# Reading an arginine-rich surface: a guided tour of one minibinder

Target, UPF0102 protein DBX45_01420 from an Oscillospiraceae bacterium: MKDKAAEFITPEEQAKHKRAVGADGETAACELLGKKGYEITARNYRAGRGEIDIIARSERHIVFVEVKTRTAGTLIQGAAAVDRGKRRSIIACARQYLDTHQLDLYPRFDVIEVYTQDGSVIEINHIENAFDGRGRPTV

Starting binder, a minibinder of 67 residues: MLLAIFLSALKFLNGSEAIIFYPYFYFASAFFSDDDDDDDDDEDFRRDKKEALEKFLKAAEKILKRQ

In silico complex, binder last:
């Protein structure tokens, strides 16, 4: 009767408060891009019916990035790329961005997968050229 | 046809102008993609494709009118 191991559950609540501060996948993706030499030109850009999480540039490319945050260890095998409807909305949004900014840069669409555990980022996977301007996955 | 129009317009552009123009062709070419995900009832997508084509043709027309 003195065994309280089964009643020892409150750590999850305390971890939840700490995790909310440390698990911003979009910020982690921006830091990765900065380390790779990209310049972040916009975050959460909205145009028409779409939104793009990160827009970044390099010397030759303007890159439209979708950030997917995932909890480590519980992911379904063969997790799909950005679904077709989302790809289409990103492409429409990117088209409007380029129409209004007139850049001499080649467009590219990337996905950054951010894996979190216990409120911390533990792995980041940057998939360059994840789909093309027609909305087709390239892999 | 889009490629021929694109190449014709390129004759009047320097390198930087060509790169600025390229996205119009890049997005318009989606109308001729065989990625037929059988989503013909997606009105937003159809509108986006038509708009992209129209913008490409207008941009190309402006360039070609320099004739």
């Amino acid at each position: 009767m003195k065994d309280k191991a089964a009643e020892f559950i409150t750590p999850e609540e305390q971890a939840k408060h700490k995790r909310a501060v440390g698990a911003d996948g979009e910020t982690a993706a921006c830091e990765l891009l900065g380390k790779k030499g990209y310049e972040i030109t916009a975050r959460n850009y909205r145009a028409g019916r779409g939104e793009i999480d990160i827009i970044a540039r390099s010397e030759r490319h303007i890159v439209f990035v979708e950030v997917k945050t995932r909890t480590a260890g519980t992911l379904i095998q063969g997790a799909a790329a950005v679904d077709r409807g989302k790809r289409r909305s990103i492409i429409a949004c990117a088209r409007q961005y380029l129409d209004t900014h007139q850049l001499d840069l080649y467009p590219r669409f990337d996905v950054i997968e951010v894996y979190t555990q216990d409120g911390s980022v533990i792995e980041i996977n940057h998939i360059e050229n994840a789909f093309d301007g027609r909305g087709r996955p390239t892999v | 046809m889009l490629l021929a129009i694109f190449l014709s317009a390129l004759k009047f552009l320097n390198g930087s102008e060509a790169i600025i123009f390229y996205p119009y062709f890049y997005f318009a070419s989606a109308f001729f993609s065989d990625d037929d995900d059988d989503d013909d009832d997606d009105e937003d997508f159809r509108r986006d494709k038509k708009e992209a084509l129209e913008k490409f043709l207008k941009a190309a027309e402006k360039i070609l009118k320099r004739q």

The structures and the binding outcomes here are all computed, not measured, and any of them may be mistaken.

## The site

The target offers a helix carrying R84, R88, I91, A92, A94, R95, L98 and D99. Beside it lie a loop (Q102 to L105), a strand (Y106, P107, F109), and two outlying patches: R49, and G133 with R134. The surface is greasy in the middle and rich in positive charge around it.

The binder's helix 2 covers the greasy part with I19, I20, Y22, P23, Y24, Y26 and F27. Its acidic residues D39, D42, D44, D48 and E51 face the target's arginines. Each trial below changes the running best, which at first is the starting binder.

## Position 23, facing L98 and the L105 loop

Trial 1 makes one edit in helix 2: P to N at position 23. What does a polar side chain do here?

Prediction: the edit is expected to help, by a large margin, and becomes the running best. The binder's P23 rests on the target's L98. N23 instead hydrogen-bonds to the backbone of L105 and touches P107. A likely reason is that asparagine can satisfy a polar backbone group, which proline's side chain cannot.

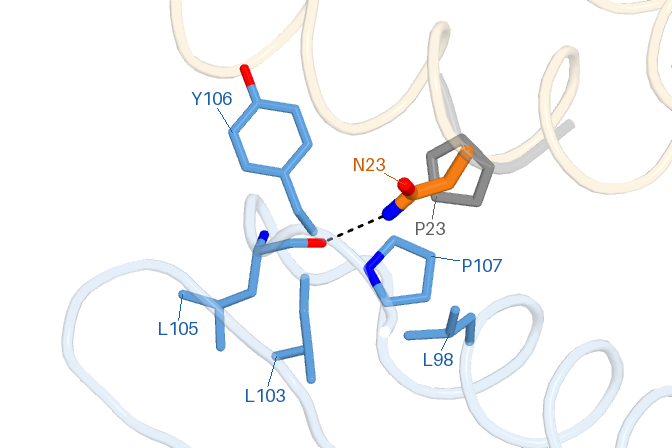
Close-up of P to N at position 23, with the old side chain gray, the new one orange, and target residues L98, L103, L105, Y106 and P107 blue. In every panel, a dashed line is a polar contact in that particular model; the text counts only contacts that most of the models share.

## The acidic stretch and the outer side of helix 4

Trial 2 reverses a charge in helix 4: R to E at position 47. Does the target notice?

Prediction: no real change, so the running best stays. Neither R47 nor E47 holds a steady contact with the target. Elsewhere, the binder's D39 loses its salt bridge with R88 while D34 gains one with R136, which may roughly balance.

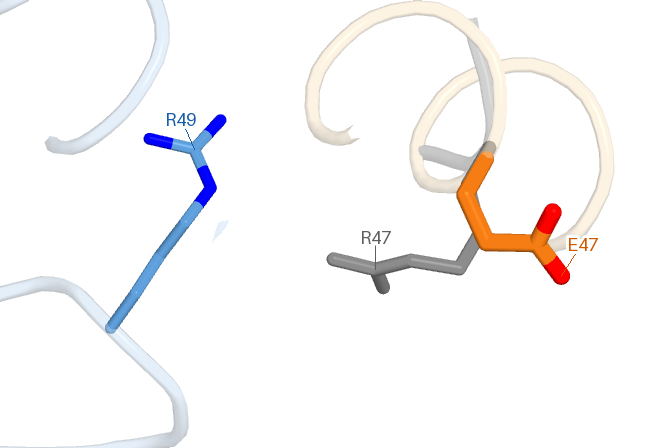
Close-up of R to E at position 47, with target residue R49.

Trial 3 keeps that edit and adds two in helix 3: D to E at position 38, D to L at position 40 and R to E at position 47. Do the three together matter?

Prediction: the edits are harmless but bring no gain, and the running best stays. None of the three positions has a steady target contact before or after, which fits the flat result.

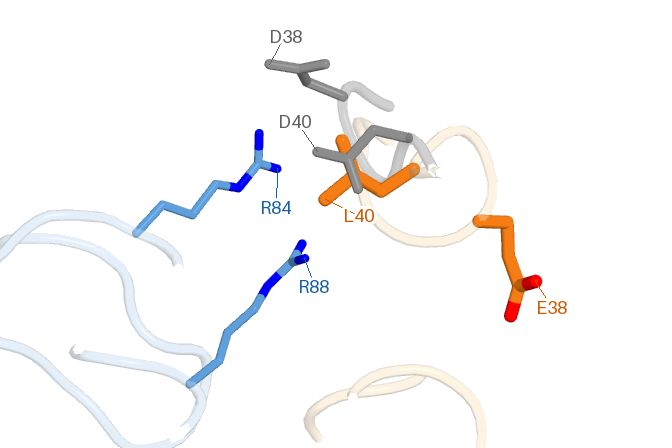
Close-up of D to E at position 38 and D to L at position 40, with target residues R84 and R88.

Trial 4 isolates one of them: D to E at position 38. What does a slightly longer acid do?

Prediction: affinity is about level, and the running best stays. The charge is the same, and neither side chain has a steady contact with the target.

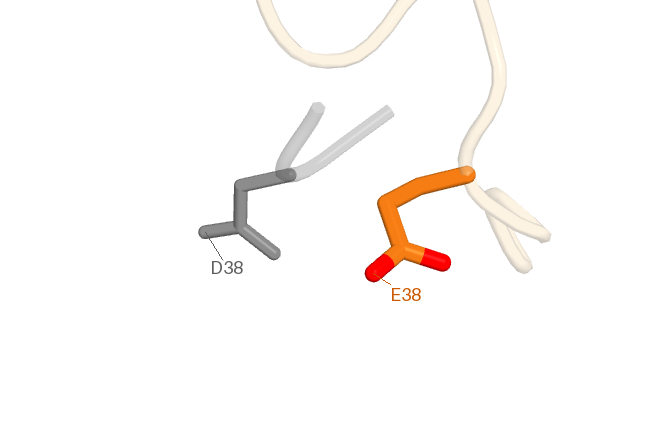
Close-up of D to E at position 38, the old binder laid onto the new pose, with no target residue close enough to be drawn.

## Helix 2 along D104, L105 and Y106

Trial 5 puts two phenylalanines in helix 2, I to F at position 19 and Y to F at position 22, along with D to E at position 38. Is a more aromatic edge better?

Prediction: the trio is expected to hurt badly, and the running best stays. F19 still touches D104 and Y106 but loses L105, while F22 keeps its contact with Y106. Nearby, N23 loses its hydrogen bond to the backbone of L105. Since D38E alone is neutral, suspicion falls on the two phenylalanines, though not on either one in particular. The bulkier ring at position 19 may fit less well.

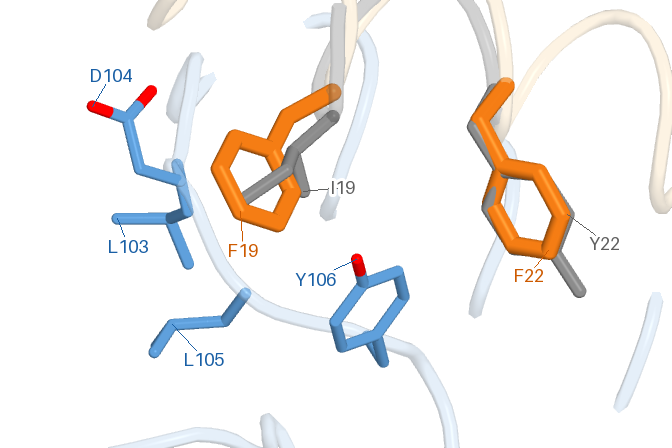
Close-up of I to F at position 19 and Y to F at position 22, with target residues L103, D104, L105 and Y106.

## Helix 4 beside R95 and D99

Trial 6 edits the start of helix 4 and beyond: D to N at position 41, E to P at position 43 and K to S at position 55. What follows from trimming the lysine?

Prediction: the set comes out plainly ahead and becomes the running best. K55 has a salt bridge with the target's D99, whereas S55 hydrogen-bonds to R95. Positions 41 and 43 have no steady contact. Removing a positive charge near R95 may help, but the three edits arrive together and the credit cannot be divided.

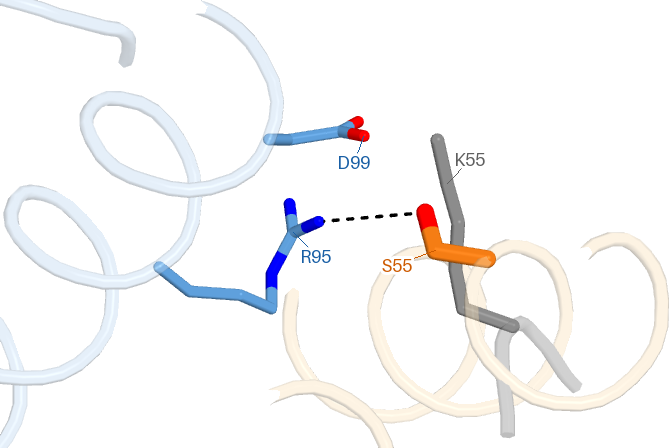
Close-up of K to S at position 55, with target residues R95 and D99.

Trial 7 flips a charge in helix 4: E to K at position 51. How does R95 respond?

Prediction: affinity decreases, and the running best stays. E51 forms a salt bridge with R95, while K51 only grazes it. Two positive charges probably repel where opposite charges attracted.

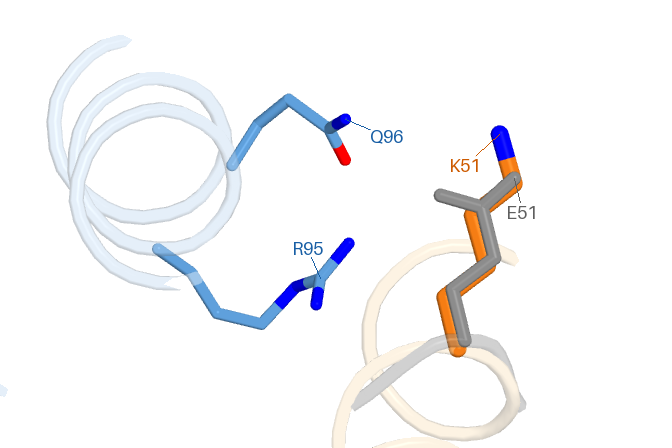
Close-up of E to K at position 51, with target residues R95 and Q96.

## Helix 2 near G133 and R134

Trial 8 repeats that edit with two in helix 2: G to P at position 15, Y to K at position 26 and E to K at position 51. Can a lysine stand in for the tyrosine?

Prediction: the combination comes out behind, and the running best stays. Y26 lies against P107 and G133 and hydrogen-bonds to the backbone of G133; K26 has no steady contact. Lysine lacks the aromatic ring that covers this patch. E51K is harmful by itself, so how much the other two edits add is unclear.

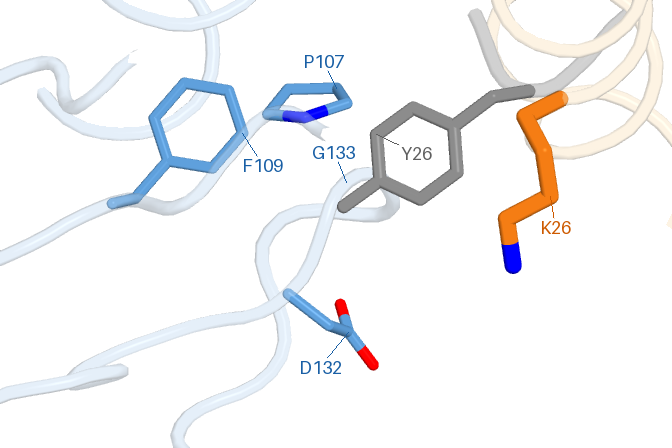
Close-up of Y to K at position 26, with target residues P107, F109, D132 and G133.

Trial 9 tries Y to H at position 26, A to R at position 30 and D to Y at position 39. What happens when both ends of this region change?

Prediction: the edits are expected to destabilize the complex strongly, and the running best stays. H26 barely reaches G133. R30 gains a hydrogen bond to the backbone of R134, but Y39 replaces salt bridges to R84 and R88 with a hydrogen bond to R84. Losing a negative charge beside two arginines is a plausible cost, though the edits are not separated.

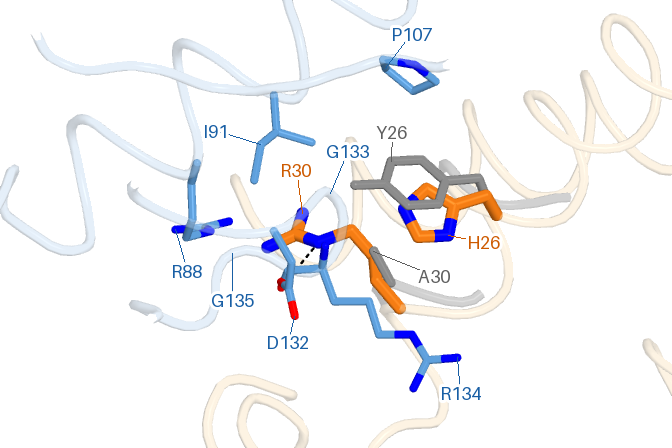
Close-up of A to R at position 30 and Y to H at position 26, with target residues R88, I91, P107, D132, G133, R134 and G135.

## The greasy face of helix 2

Trial 10 makes a subtle swap: I to L at position 19. Are two side chains of such similar size interchangeable?

Prediction: the edit is harmful, to a plain degree, and the running best stays. L19 touches the same residues as I19: D104, L105 and Y106. The listed contacts do not explain the loss; a difference in side-chain shape is only a possibility.

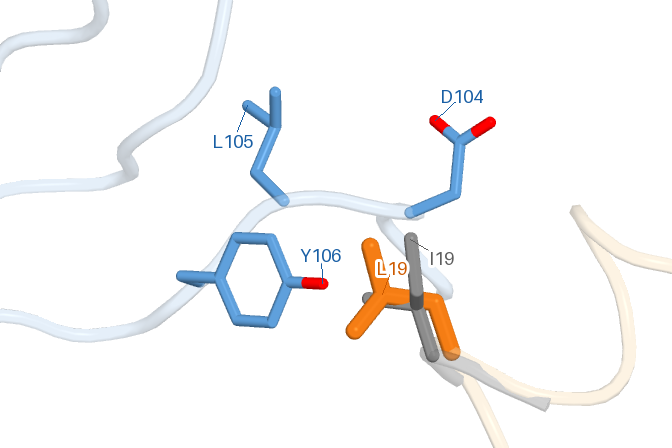
Close-up of I to L at position 19, with target residues D104, L105 and Y106.

Trial 11 brings polarity to the same face: I to T at position 20 and F to R at position 27, plus D to Q at position 36 in the loop. Does the binder keep its place?

Prediction: affinity drops sharply, the binder shifts on the target, and the running best stays. F27 sits among I91, A94, R95, L98 and F109; R27 ends up near E128, N129, T138 and V139. T20 loses its target contacts, and Q36 loses the salt bridge D36 makes with R84. A charged side chain probably suits the greasy pocket poorly, but the edits share the blame.

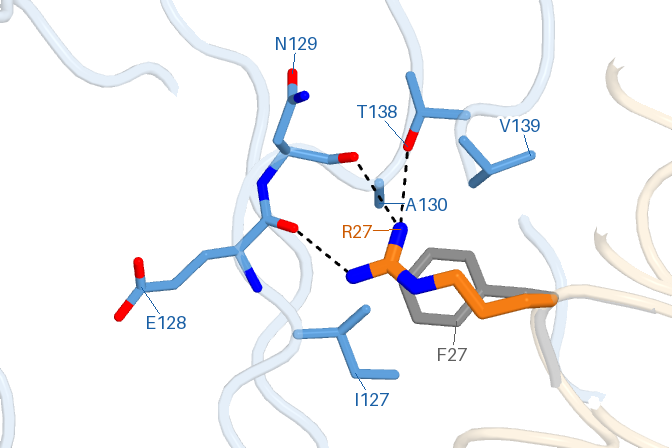
Close-up of F to R at position 27, the old binder laid onto the new pose, with target residues I127, E128, N129, A130, T138 and V139.

## Helix 4 across R49 and R95

Trial 12 removes three acids: D to S at position 44, D to Q at position 48 and E to I at position 51. Can contact alone replace charge?

Prediction: the trio comes out far behind, and the running best stays. S44 hardly meets R49, Q48 keeps A92 but loses its salt bridge with R49, and I51 touches R95 without one. The lost charge attraction is the likeliest common thread.

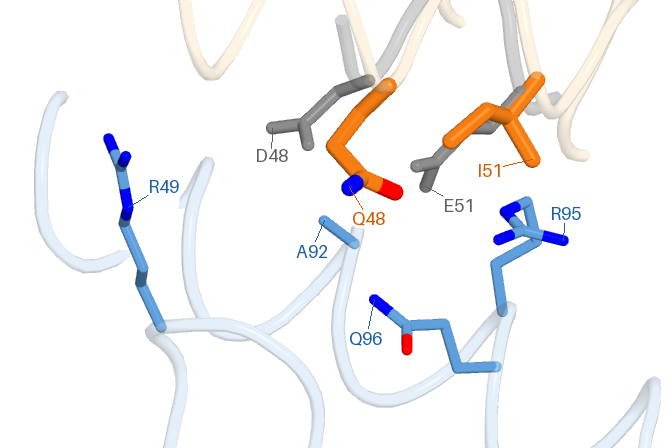
Close-up of D to Q at position 48 and E to I at position 51, with target residues R49, A92, R95 and Q96.

## From D99 across to R134

Trial 13 makes three side chains greasier or larger: Y to F at position 24, A to M at position 30 and S to F at position 55. Does extra surface pay?

Prediction: the edits are expected to hurt, and by a lot, so the running best stays. F24 loses hydrogen bonds to D99 and Q102, and F55 trades one to R95 for contact with D99. M30 gains I91 and G133. Phenylalanine's side chain cannot hydrogen-bond, which may outweigh the added contact.

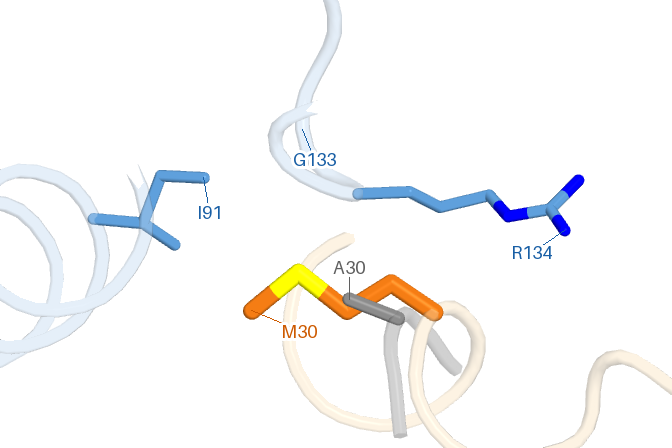
Close-up of A to M at position 30, with target residues I91, G133 and R134.

Trial 14 works mostly away from the target: A to L at position 9 in helix 1, F to Y at position 31 and D to E at position 38. Can such edits register at all?

Prediction: the set is helpful, to a plain degree, and becomes the running best. L9 has no steady target contact, Y31 only brushes A92, and E38 brushes R84 much as D38 does. The contacts do not explain the gain, and no single edit can claim it.

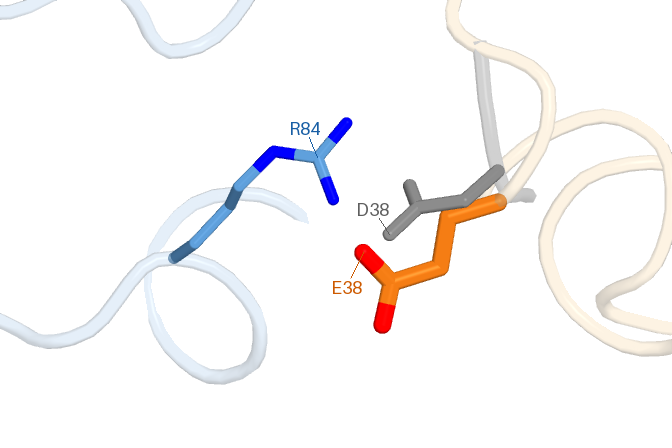
Close-up of D to E at position 38, with target residue R84.

## Helix 2 from Q102 to P107

Trial 15 combines I to P at position 20, Y to I at position 22 and E to K at position 51. How well does the loop stay covered?

Prediction: affinity decreases, and the running best stays. P20 only skims Q102, L103 and D104, and I22 loses Y106. The aromatic ring at position 22 may matter for that contact, but E51K is already harmful alone.

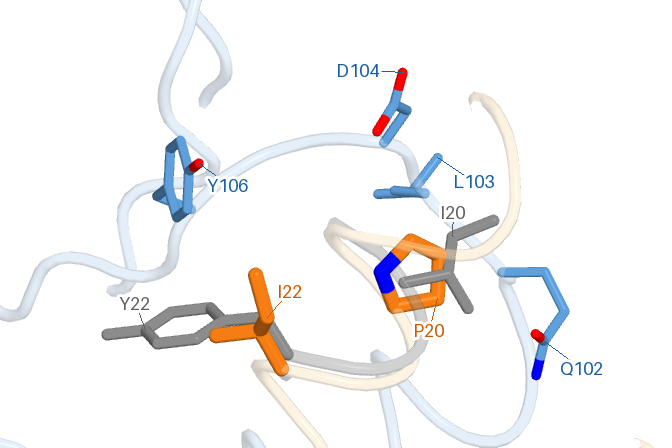
Close-up of I to P at position 20 and Y to I at position 22, with target residues Q102, L103, D104 and Y106.

Trial 16 tests N to T at position 23, A to F at position 30 and E to L at position 51. Is a smaller polar residue enough at 23?

Prediction: the combination is strongly destabilizing, and the running best stays. T23 touches L98 but lacks N23's hydrogen bond to the backbone of L105. F30 gains G133, while L51 loses the salt bridge with R95. Losing polar and charged partners probably contributes, in unknown shares.

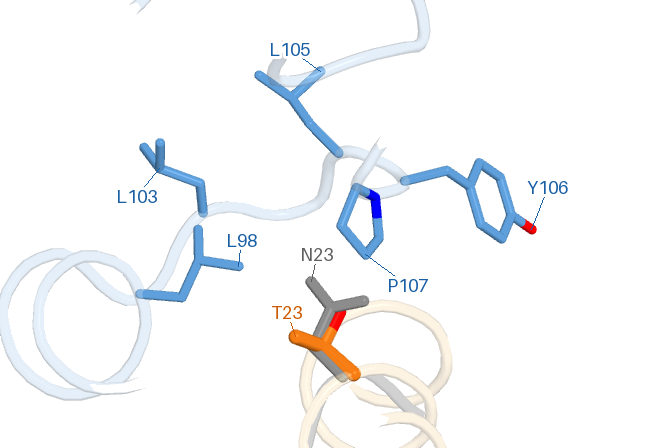
Close-up of N to T at position 23, with target residues L98, L103, L105, Y106 and P107.

Trial 17 tries S to M at position 16, N to Y at position 23 and D to Q at position 44. What does a large ring do at 23?

Prediction: the trio falls far behind, and the running best stays. The model cannot settle where the new side chains sit, so their contacts offer no explanation.

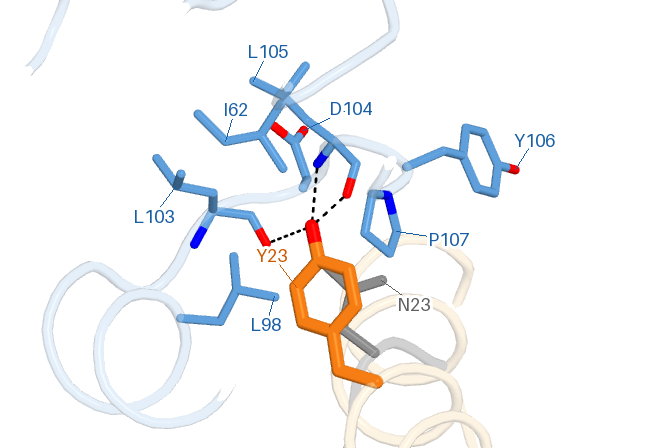
Close-up of N to Y at position 23, with target residues I62, L98, L103, D104, L105, Y106 and P107.

## The overall best

The best design is the one from trial 14. It carries N23, then N41, P43 and S55, then L9, Y31 and E38, and its predicted affinity is far above the starting binder's.

Final binder: MLLAIFLSLLKFLNGSEAIIFYNYFYFASAYFSDDDDEDDNDPDFRRDKKEALESFLKAAEKILKRQ

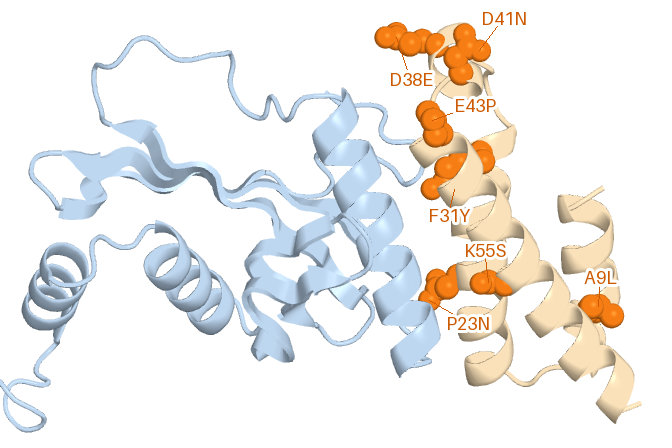
The whole final complex, with the target pale blue, the binder pale orange, and side chains that differ from the start shown as orange spheres.

## What this target wants from a binder

The predictions favor a greasy, partly aromatic helix over the target's center. Position 19 favors isoleucine: leucine alone is worse, and phenylalanine loses in company. I20, Y22, Y24, Y26 and F27 also look worth keeping, though their replacements were only tried in groups. Position 23 favors asparagine, which reaches the L105 backbone; threonine and tyrosine fall behind in mixed sets.

Around the arginines, the predictions favor acids. E51 has the clearest support, since lysine there is harmful alone. D39, D44 and D48 fit the same pattern, less certainly. Serine at 55 sits in a helpful set, and phenylalanine there in a harmful one.

What to avoid, on this evidence, is positive charge facing R95, polar or charged replacements in the greasy pocket, and extra bulk at position 30, where every larger residue belongs to a losing group. Positions 38 and 47 tolerate change, so they offer freedom but little leverage.